# Side-chain swaps in a minibinder for MraZ

The target is the bacterial transcriptional regulator MraZ: MFMGEFHHAIDSKGRLIIPSKFRQEIGDSFVITRGMDGCLFGYPMDQWNKLEAQLDKLPLTKKDARAFTRFFYSAATEVEFDKQGRINLSAPLIKFAKLQKNCVVVGVSDRIEIWDAENWDKFSEEAEENFEDISEKMTDFDF

The starting design is an 80-residue minibinder with four helices: GGPTPSERAELQRLIDALFDRLEARYRGHPRARRAARALRRLMPRYSFAERLLLYVELQVYEQDPDAIIRIMRREVRRLQ

Backbone model:
């Protein structure tokens, strides 16, 4: 289980330290995907393999299986840690998440997330406002 | 490029079946059942690829009520 918020800078070569606390749970490598809200998701290999296995078991026609596989993998790349515990993020992933210099690595239960630090601050502010609105509406409709 | 209407409909059928199963499975577990209902309501907020990813993840943990609750808390916290 991943918990906590850690601030690190991405270097000029696109390398980012993953906290040792998270690396201990991940192992040697993991999968980075394009995330929600402009972040990156990181899945340990054993978790990613479980997701792959479930995708392969879906009762789909061959055409739909090909399409679902394309959507599932098009946002994913495997990364490995170097000797200092850094991963090398590709230019497309850096561009997608708009990683400039200061990054936040966040533990979110079964995955980690990588955010640009300014976008993380903005997302957290907006999420608080949206959560209040959503909670109020849910109370009105569900309770 | 993007998903066809047929692909969207097929994923929606899979999602509906999953949540029908989760809500039935957890009739005796109110917190997990509420978590499944909350996740079901959040699904339309996601893109096709994000829905597919979350759907597959929930299948991995279909029989683990604590994981369902944990996943729900994760997704709700993203709104904070």
């Amino acid at each position: 289980m991943f918990m906590g918020e850690f601030h690190h800078a991405i270097d000029s070569k696109g390398r980012l330290i993953i906290p040792s606390k998270f690396r201990q749970e991940i192992g040697d490598s993991f999968v980075i995907t394009r995330g929600m809200d402009g972040c990156l998701f990181g899945y340990p290999m054993d978790q990613w393999n479980k997701l792959e296995a479930q995708l392969d078991k879906l009762p789909l026609t061959k055409k739909d299986a090909r399409a679902f596989t394309r959507f599932f993998y098009s946002a994913a790349t495997e990364v490995e840690f170097d000797k200092q515990g850094r991963i090398n993020l590709s230019a497309p992933l850096i561009k997608f998440a708009k990683l400039q210099k200061n990054c936040v690595v966040v533990g979110v239960s079964d995955r980690i997330e990588i955010w640009d630090a300014e976008n993380w601050d903005k997302f957290s502010e907006e999420a608080e406002e949206n959560f209040e609105d959503i909670s109020e509406k849910m109370t009105d409709f569900d309770f | 490029g993007g998903p066809t209407p047929s692909e969207r409909a097929e994923l929606q059928r899979l999602i509906d079946a999953l949540f029908d199963r989760l809500e039935a499975r957890y009739r005796g577990h109110p917190r997990a059942r509420r978590a499944a209902r909350a996740l079901r309501r959040l699904m339309p907020r996601y893109s096709f690829a994000e829905r597919l990813l979350l759907y597959v993840e929930l299948q991995v943990y279909e029989q683990d009520p604590d994981a369902i609750i944990r996943i729900m808390r994760r997704e709700v916290r993203r709104l904070q």

The site on MraZ includes a helical face, where Leu51, Leu55, Phe68, Phe71 and Phe72 accompany the polar Gln47, Lys50 and Gln54, and a loop supplies Leu58. Strands contribute Met36, Phe41 and Arg111. A late helix carries Phe131 and Ile134, and the tail ends in Asp140 to Phe143.

All structures here are computed, and every verdict on binding is a prediction from a modelled interface, not a measurement. Each variant makes swaps in the binder and is compared with the parent sequence, the best design up to that point. Swaps are carried forward only when the variant ranks higher.

## Helix 3 and the target's helical face

What does Leu53→Asp/Glu57→Arg do to the starting design?

Prediction: The variant ranks lower and is set aside. Neither it nor the start can be placed reliably on MraZ, so no contacts explain the result. Chemically, helix 3 trades a hydrophobic side chain for an acid and has a charge reversed one turn away; either could be responsible.

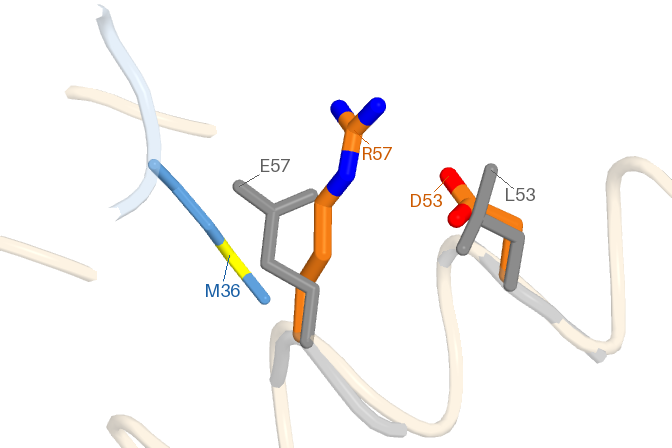
Leu53→Asp/Glu57→Arg near target Met36, with the old binder laid onto the new pose, old side chains in gray, new ones in orange and target residues in blue. Throughout, dashed lines are the polar contacts of just the one model drawn; the text goes by what most predictions agree on, which may be fewer bonds.

How does Val56→Leu, also on helix 3, fare?

Prediction: Predicted affinity rises sharply, and this becomes the parent sequence. The complex now has a well-defined arrangement, with binder Leu56 nestled against target Gln54, Leu55 and Phe72. Valine has no trustworthy pose for comparison, but leucine's extra carbon plausibly lets it reach into this largely hydrophobic patch.

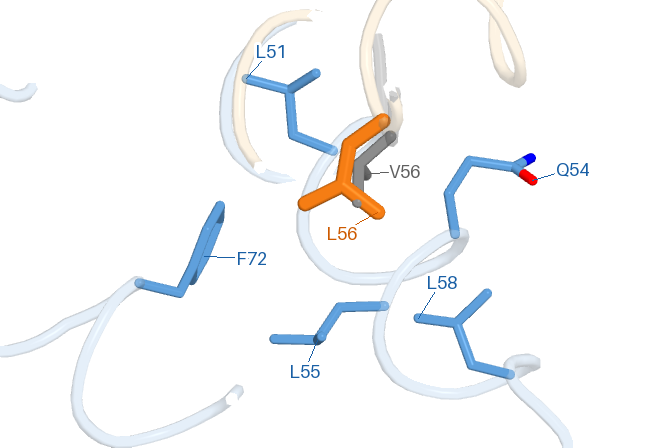
Val56→Leu among target Leu51, Gln54, Leu55, Leu58 and Phe72.

What follows from Gly2→Pro/Gln59→Ala, in the opening loop and helix 3?

Prediction: The pair ranks higher, and both swaps are kept. Binder position 2 only grazes target Phe71 before and after. Binder Ala59 still rests against target Gln54 but lacks glutamine's hydrogen bond to it. Elsewhere, binder Leu14 meets target Leu58, while binder Glu75 loses a salt bridge to target Arg111. Proline may stiffen the loop and alanine may steady the helix, but their effects cannot be separated.

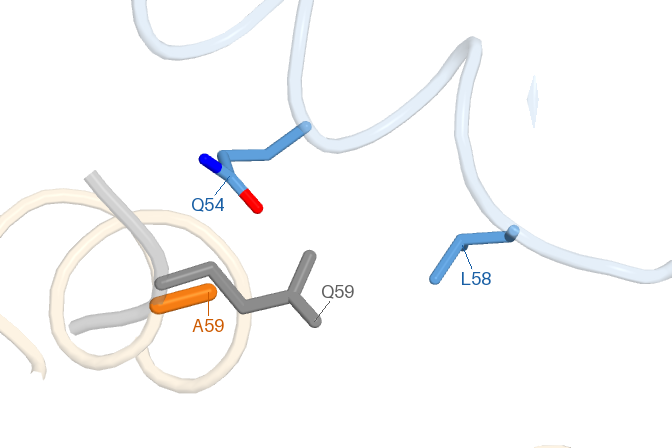
Gln59→Ala beside target Gln54 and Leu58.

## Contacts along helices 1, 3 and 4

Where does Ala59→Met/Arg77→Ile, on helices 3 and 4, rank?

Prediction: It ranks about level with the parent sequence, which stays. Binder position 59 still touches target Gln54, and position 77 still touches target Phe131. The new hydrophobic side chains find no new partners, which may be why they offer no net advantage.

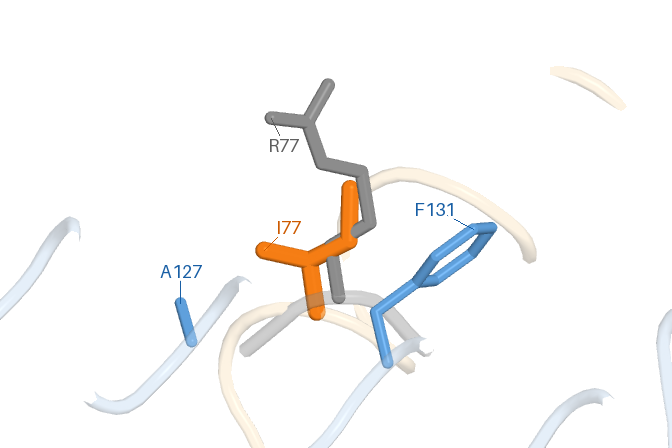
Arg77→Ile beside target Ala127 and Phe131.

What is the effect of Leu14→Val on helix 1?

Prediction: Expected affinity hardly moves, and leucine stays. The shorter valine keeps target Leu58 but no longer reaches Phe68. That contact may be dispensable, or offset by new ones that binder Arg34 and Arg73 make with the target's tail.

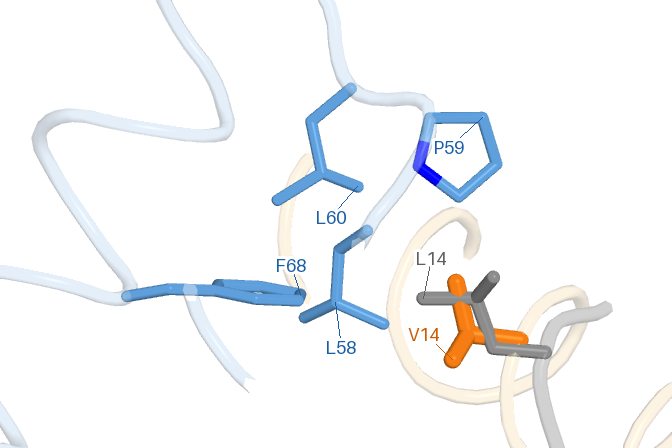
Leu14→Val with target Leu58, Pro59, Leu60 and Phe68.

How does helix 3 respond to Phe48→Val/Val60→Ala?

Prediction: Computed affinity falls, so neither swap is kept. Binder Phe48 lies against target Phe68 and Phe71, whereas valine reaches only Phe71. At binder position 60, alanine gives up target Lys50 and Leu51 and touches Gln54 instead. Binder Glu57 also loses a salt bridge to target Arg111. Reduced hydrophobic packing is a likely cause, though neither swap can be singled out.

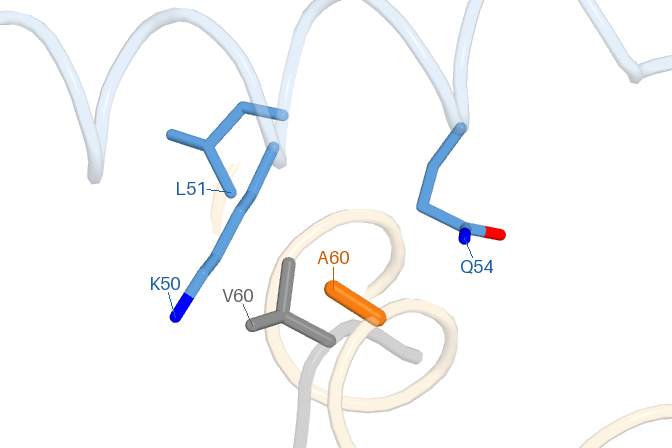
Val60→Ala beside target Lys50, Leu51 and Gln54.

What happens with Glu50→Asp, early in helix 3?

Prediction: The ranking is essentially unchanged, and the swap is not adopted. Both acids lean on target Met36, so shortening the side chain preserves its charge and its partner.

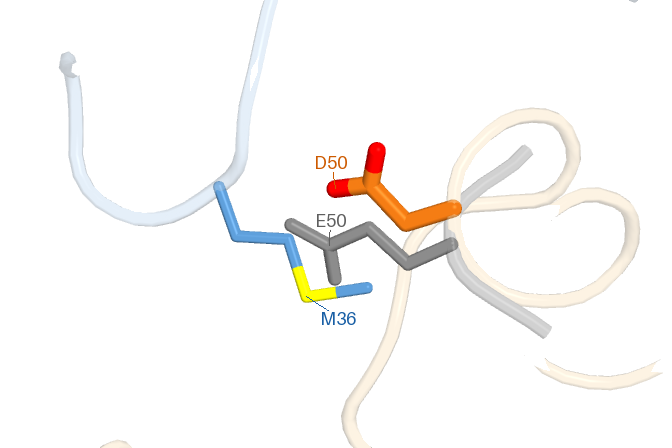
Glu50→Asp next to target Met36.

## Helix 4 and the target's tail

What comes of Met72→Gly on helix 4?

Prediction: This variant ranks higher and becomes the parent sequence. Methionine presses against target Phe143, which glycine scarcely reaches. Meanwhile, helix 2 gains a hold on the tail: binder Ala35 meets target Phe143, binder Ala38 meets target Phe141, and binder Arg41 forms a salt bridge with target Asp140. Removing a long side chain may give the tail room to settle.

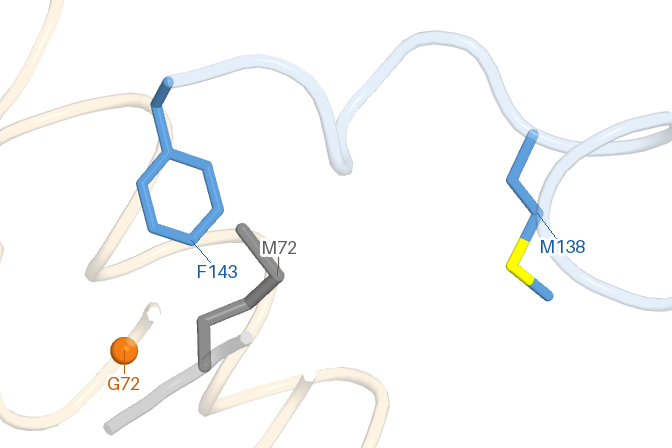
Met72→Gly with target Met138 and Phe143.

And what of Gly72→Val at the same position?

Prediction: Modelled affinity holds about steady, so glycine remains. Valine restores packing with target Phe143, while a few contacts elsewhere disappear, including that of binder Arg34 with the same ring. Since valine does about as well, the earlier gain probably reflects the removal of methionine more than a need for glycine.

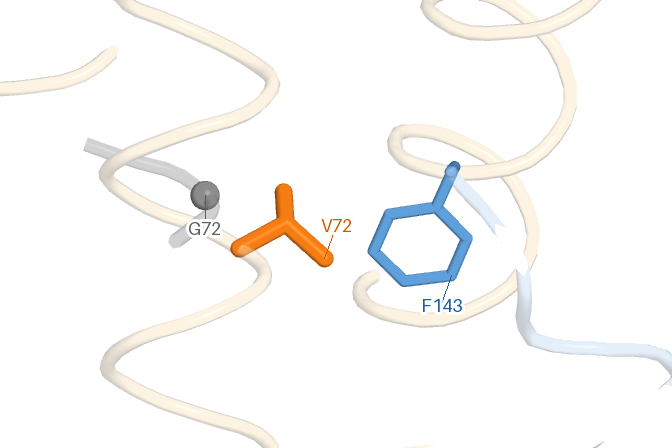
Gly72→Val next to target Phe143.

## The faces of helices 2 and 3

How does Val60→Asn on helix 3 compare?

Prediction: It ranks lower, and valine is retained. Binder Val60 touches target Lys50, Leu51 and Gln54; asparagine keeps the two polar neighbors but loses Leu51. An amide of similar size seems a poor substitute for hydrocarbon here. The earlier Ala60 variant loses Leu51 too, which supports this reading.

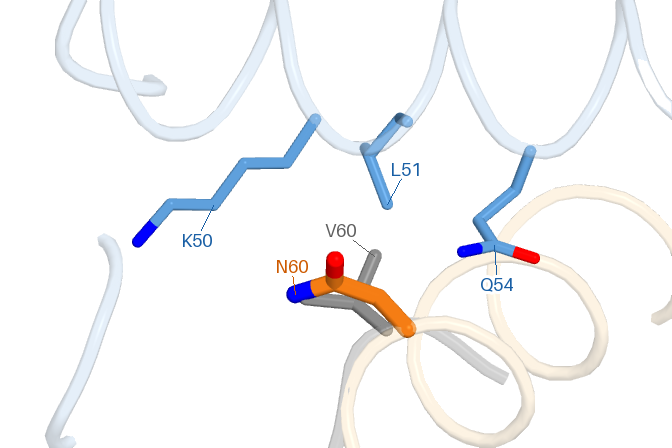
Val60→Asn among target Lys50, Leu51 and Gln54.

What does Arg45→Tyr/Tyr55→Trp, on helices 2 and 3, bring?

Prediction: Predicted affinity falls steeply, and the pair is dropped. Binder Arg45 has no consistent partner, whereas tyrosine reaches target Ile134. Either ring at binder position 55 lies against target Leu58. These contacts do not explain so large a loss. Tryptophan's bulk may be awkward, but neither swap is tested alone.

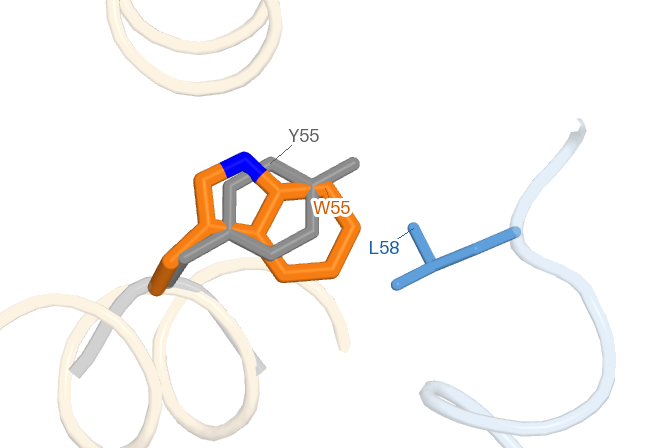
Tyr55→Trp beside target Leu58.

Where does Leu53→Ser, on helix 3, leave the design?

Prediction: The variant ranks below the parent sequence, so leucine stays. Binder Leu53 contacts both target Phe41, on a strand, and target Phe72, on a helix. Small, polar serine loses both and merely brushes target Tyr43, suggesting that these rings need a sizeable nonpolar partner.

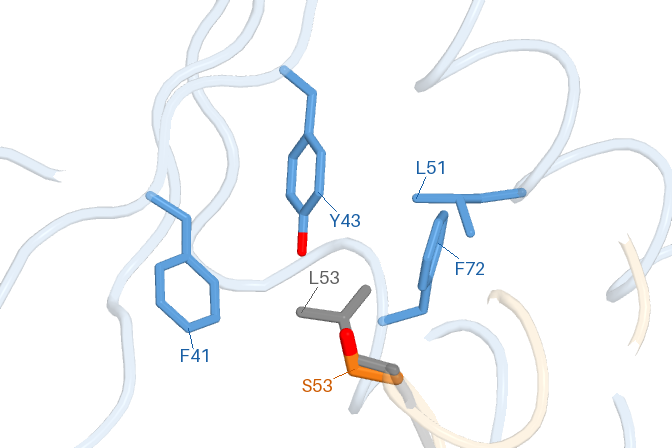
Leu53→Ser with target Phe41, Tyr43, Leu51 and Phe72.

What is the result of Arg41→Val/Phe48→Leu, on helices 2 and 3?

Prediction: There is no clear change in rank, and neither swap is carried forward. Binder position 41 exchanges its salt bridge with target Asp140 for packing against Met138. Binder Leu48 keeps target Phe71 but loses Phe68. New contacts from binder Leu42 and Arg45 to target Ile134 may compensate, so the tie could hide opposing effects.

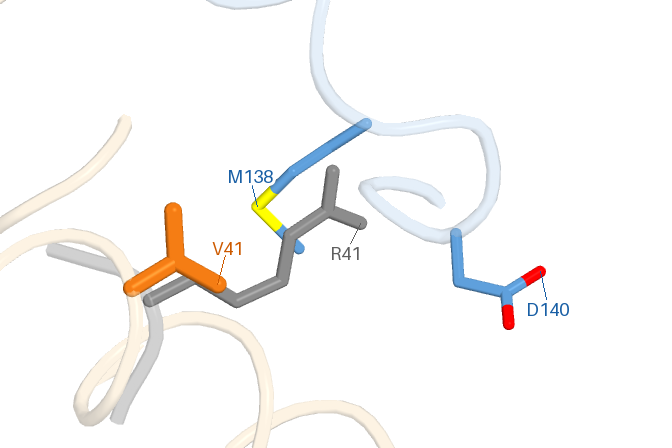
Arg41→Val near target Met138 and Asp140.

## Around the target's strands

How does Glu10→Ala/Glu50→Tyr, on helices 1 and 3, perform?

Prediction: Expected affinity rises, and both swaps enter the parent sequence. Binder Glu10 lies against target Leu60 and Phe68 and close to the similarly charged Asp64; alanine removes that charge and makes only glancing contact. Binder Tyr50 keeps target Met36, adds packing with Phe41 and Arg111, and hydrogen-bonds to that arginine. Less repulsion, broader aromatic contact or both could account for the gain.

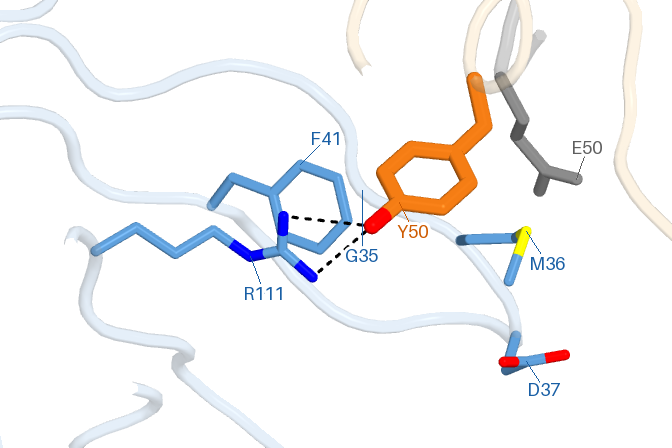
Glu50→Tyr with target Met36, Asp37, Phe41 and Arg111.

What does Arg78→Thr do on helix 4?

Prediction: The two designs rank about equally, and arginine stays. Binder Arg78 forms salt bridges with target Asp37 and Glu113 but also sits near the target's positive Arg111. Threonine only skims target Val108 and Phe123. Losing attraction and repulsion together may leave little net difference.

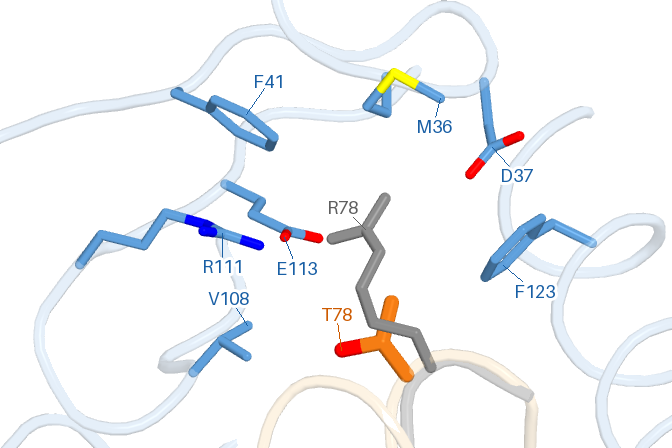
Arg78→Thr among target Asp37, Val108, Arg111, Glu113 and Phe123.

## Edges of the helical face

How does Ala59→Met/Tyr61→Ile on helix 3 rank?

Prediction: Computed affinity is much the same, leaving the parent sequence in place. Binder Met59 again touches only target Gln54. Binder Tyr61 packs against and hydrogen-bonds to target Gln47, whereas isoleucine finds no lasting partner. That hydrogen bond appears dispensable, at least alongside Met59.

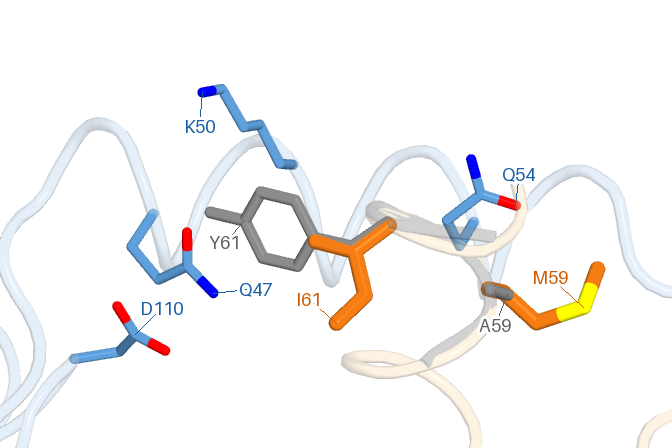
Ala59→Met/Tyr61→Ile with target Gln47, Lys50, Gln54 and Asp110.

What follows from Leu11→Met on helix 1?

Prediction: The variant roughly ties and is not adopted. Both side chains rest on target Phe68, which seems to accept either of these similarly sized hydrophobic partners.

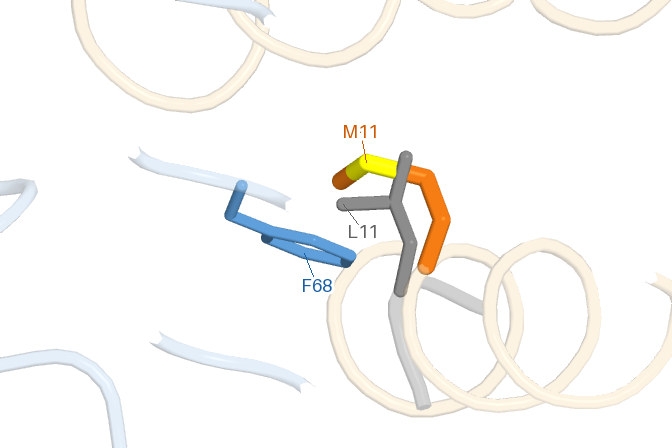
Leu11→Met beside target Phe68.

## The whole interface

The best design is the Glu10→Ala/Glu50→Tyr variant, which ranks far higher than the start and carries Gly2→Pro/Glu10→Ala/Glu50→Tyr/Val56→Leu/Gln59→Ala/Met72→Gly.

Its sequence is: GPPTPSERAALQRLIDALFDRLEARYRGHPRARRAARALRRLMPRYSFAYRLLLYLELAVYEQDPDAIIRIGRREVRRLQ

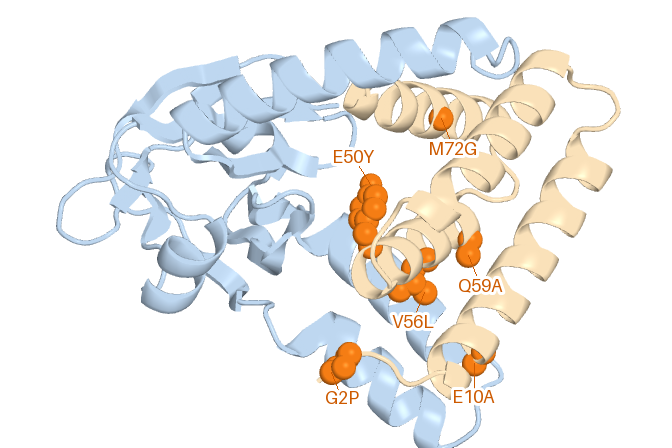
The final complex, with MraZ in pale blue, the binder in pale orange and side chains that differ from the start as orange spheres.

The predictions favor a hydrophobic stripe along binder helix 3. Leu56 has the strongest support, fitting against target Leu51, Gln54, Leu55 and Phe72. Binder Leu53 and Val60 flank it, covering target Phe72 and Leu51 respectively. Binder Phe48 and Leu11 extend the nonpolar surface to target Phe68, with some tolerance for substitutes.

Near the target's tail, the predictions favor glycine or valine over methionine at binder position 72, apparently leaving room for target Phe141 and Phe143. They also favor binder Tyr50 together with Ala10, and Pro2 together with Ala59, though only as pairs. Individual polar links, such as those of binder Tyr61 and Arg78, seem to matter less.

For predicted affinity, the binder choices to avoid are valine at 56, small polar side chains at 53 or 60, shrinking 48 and 60 together, and especially Tyr45 combined with Trp55.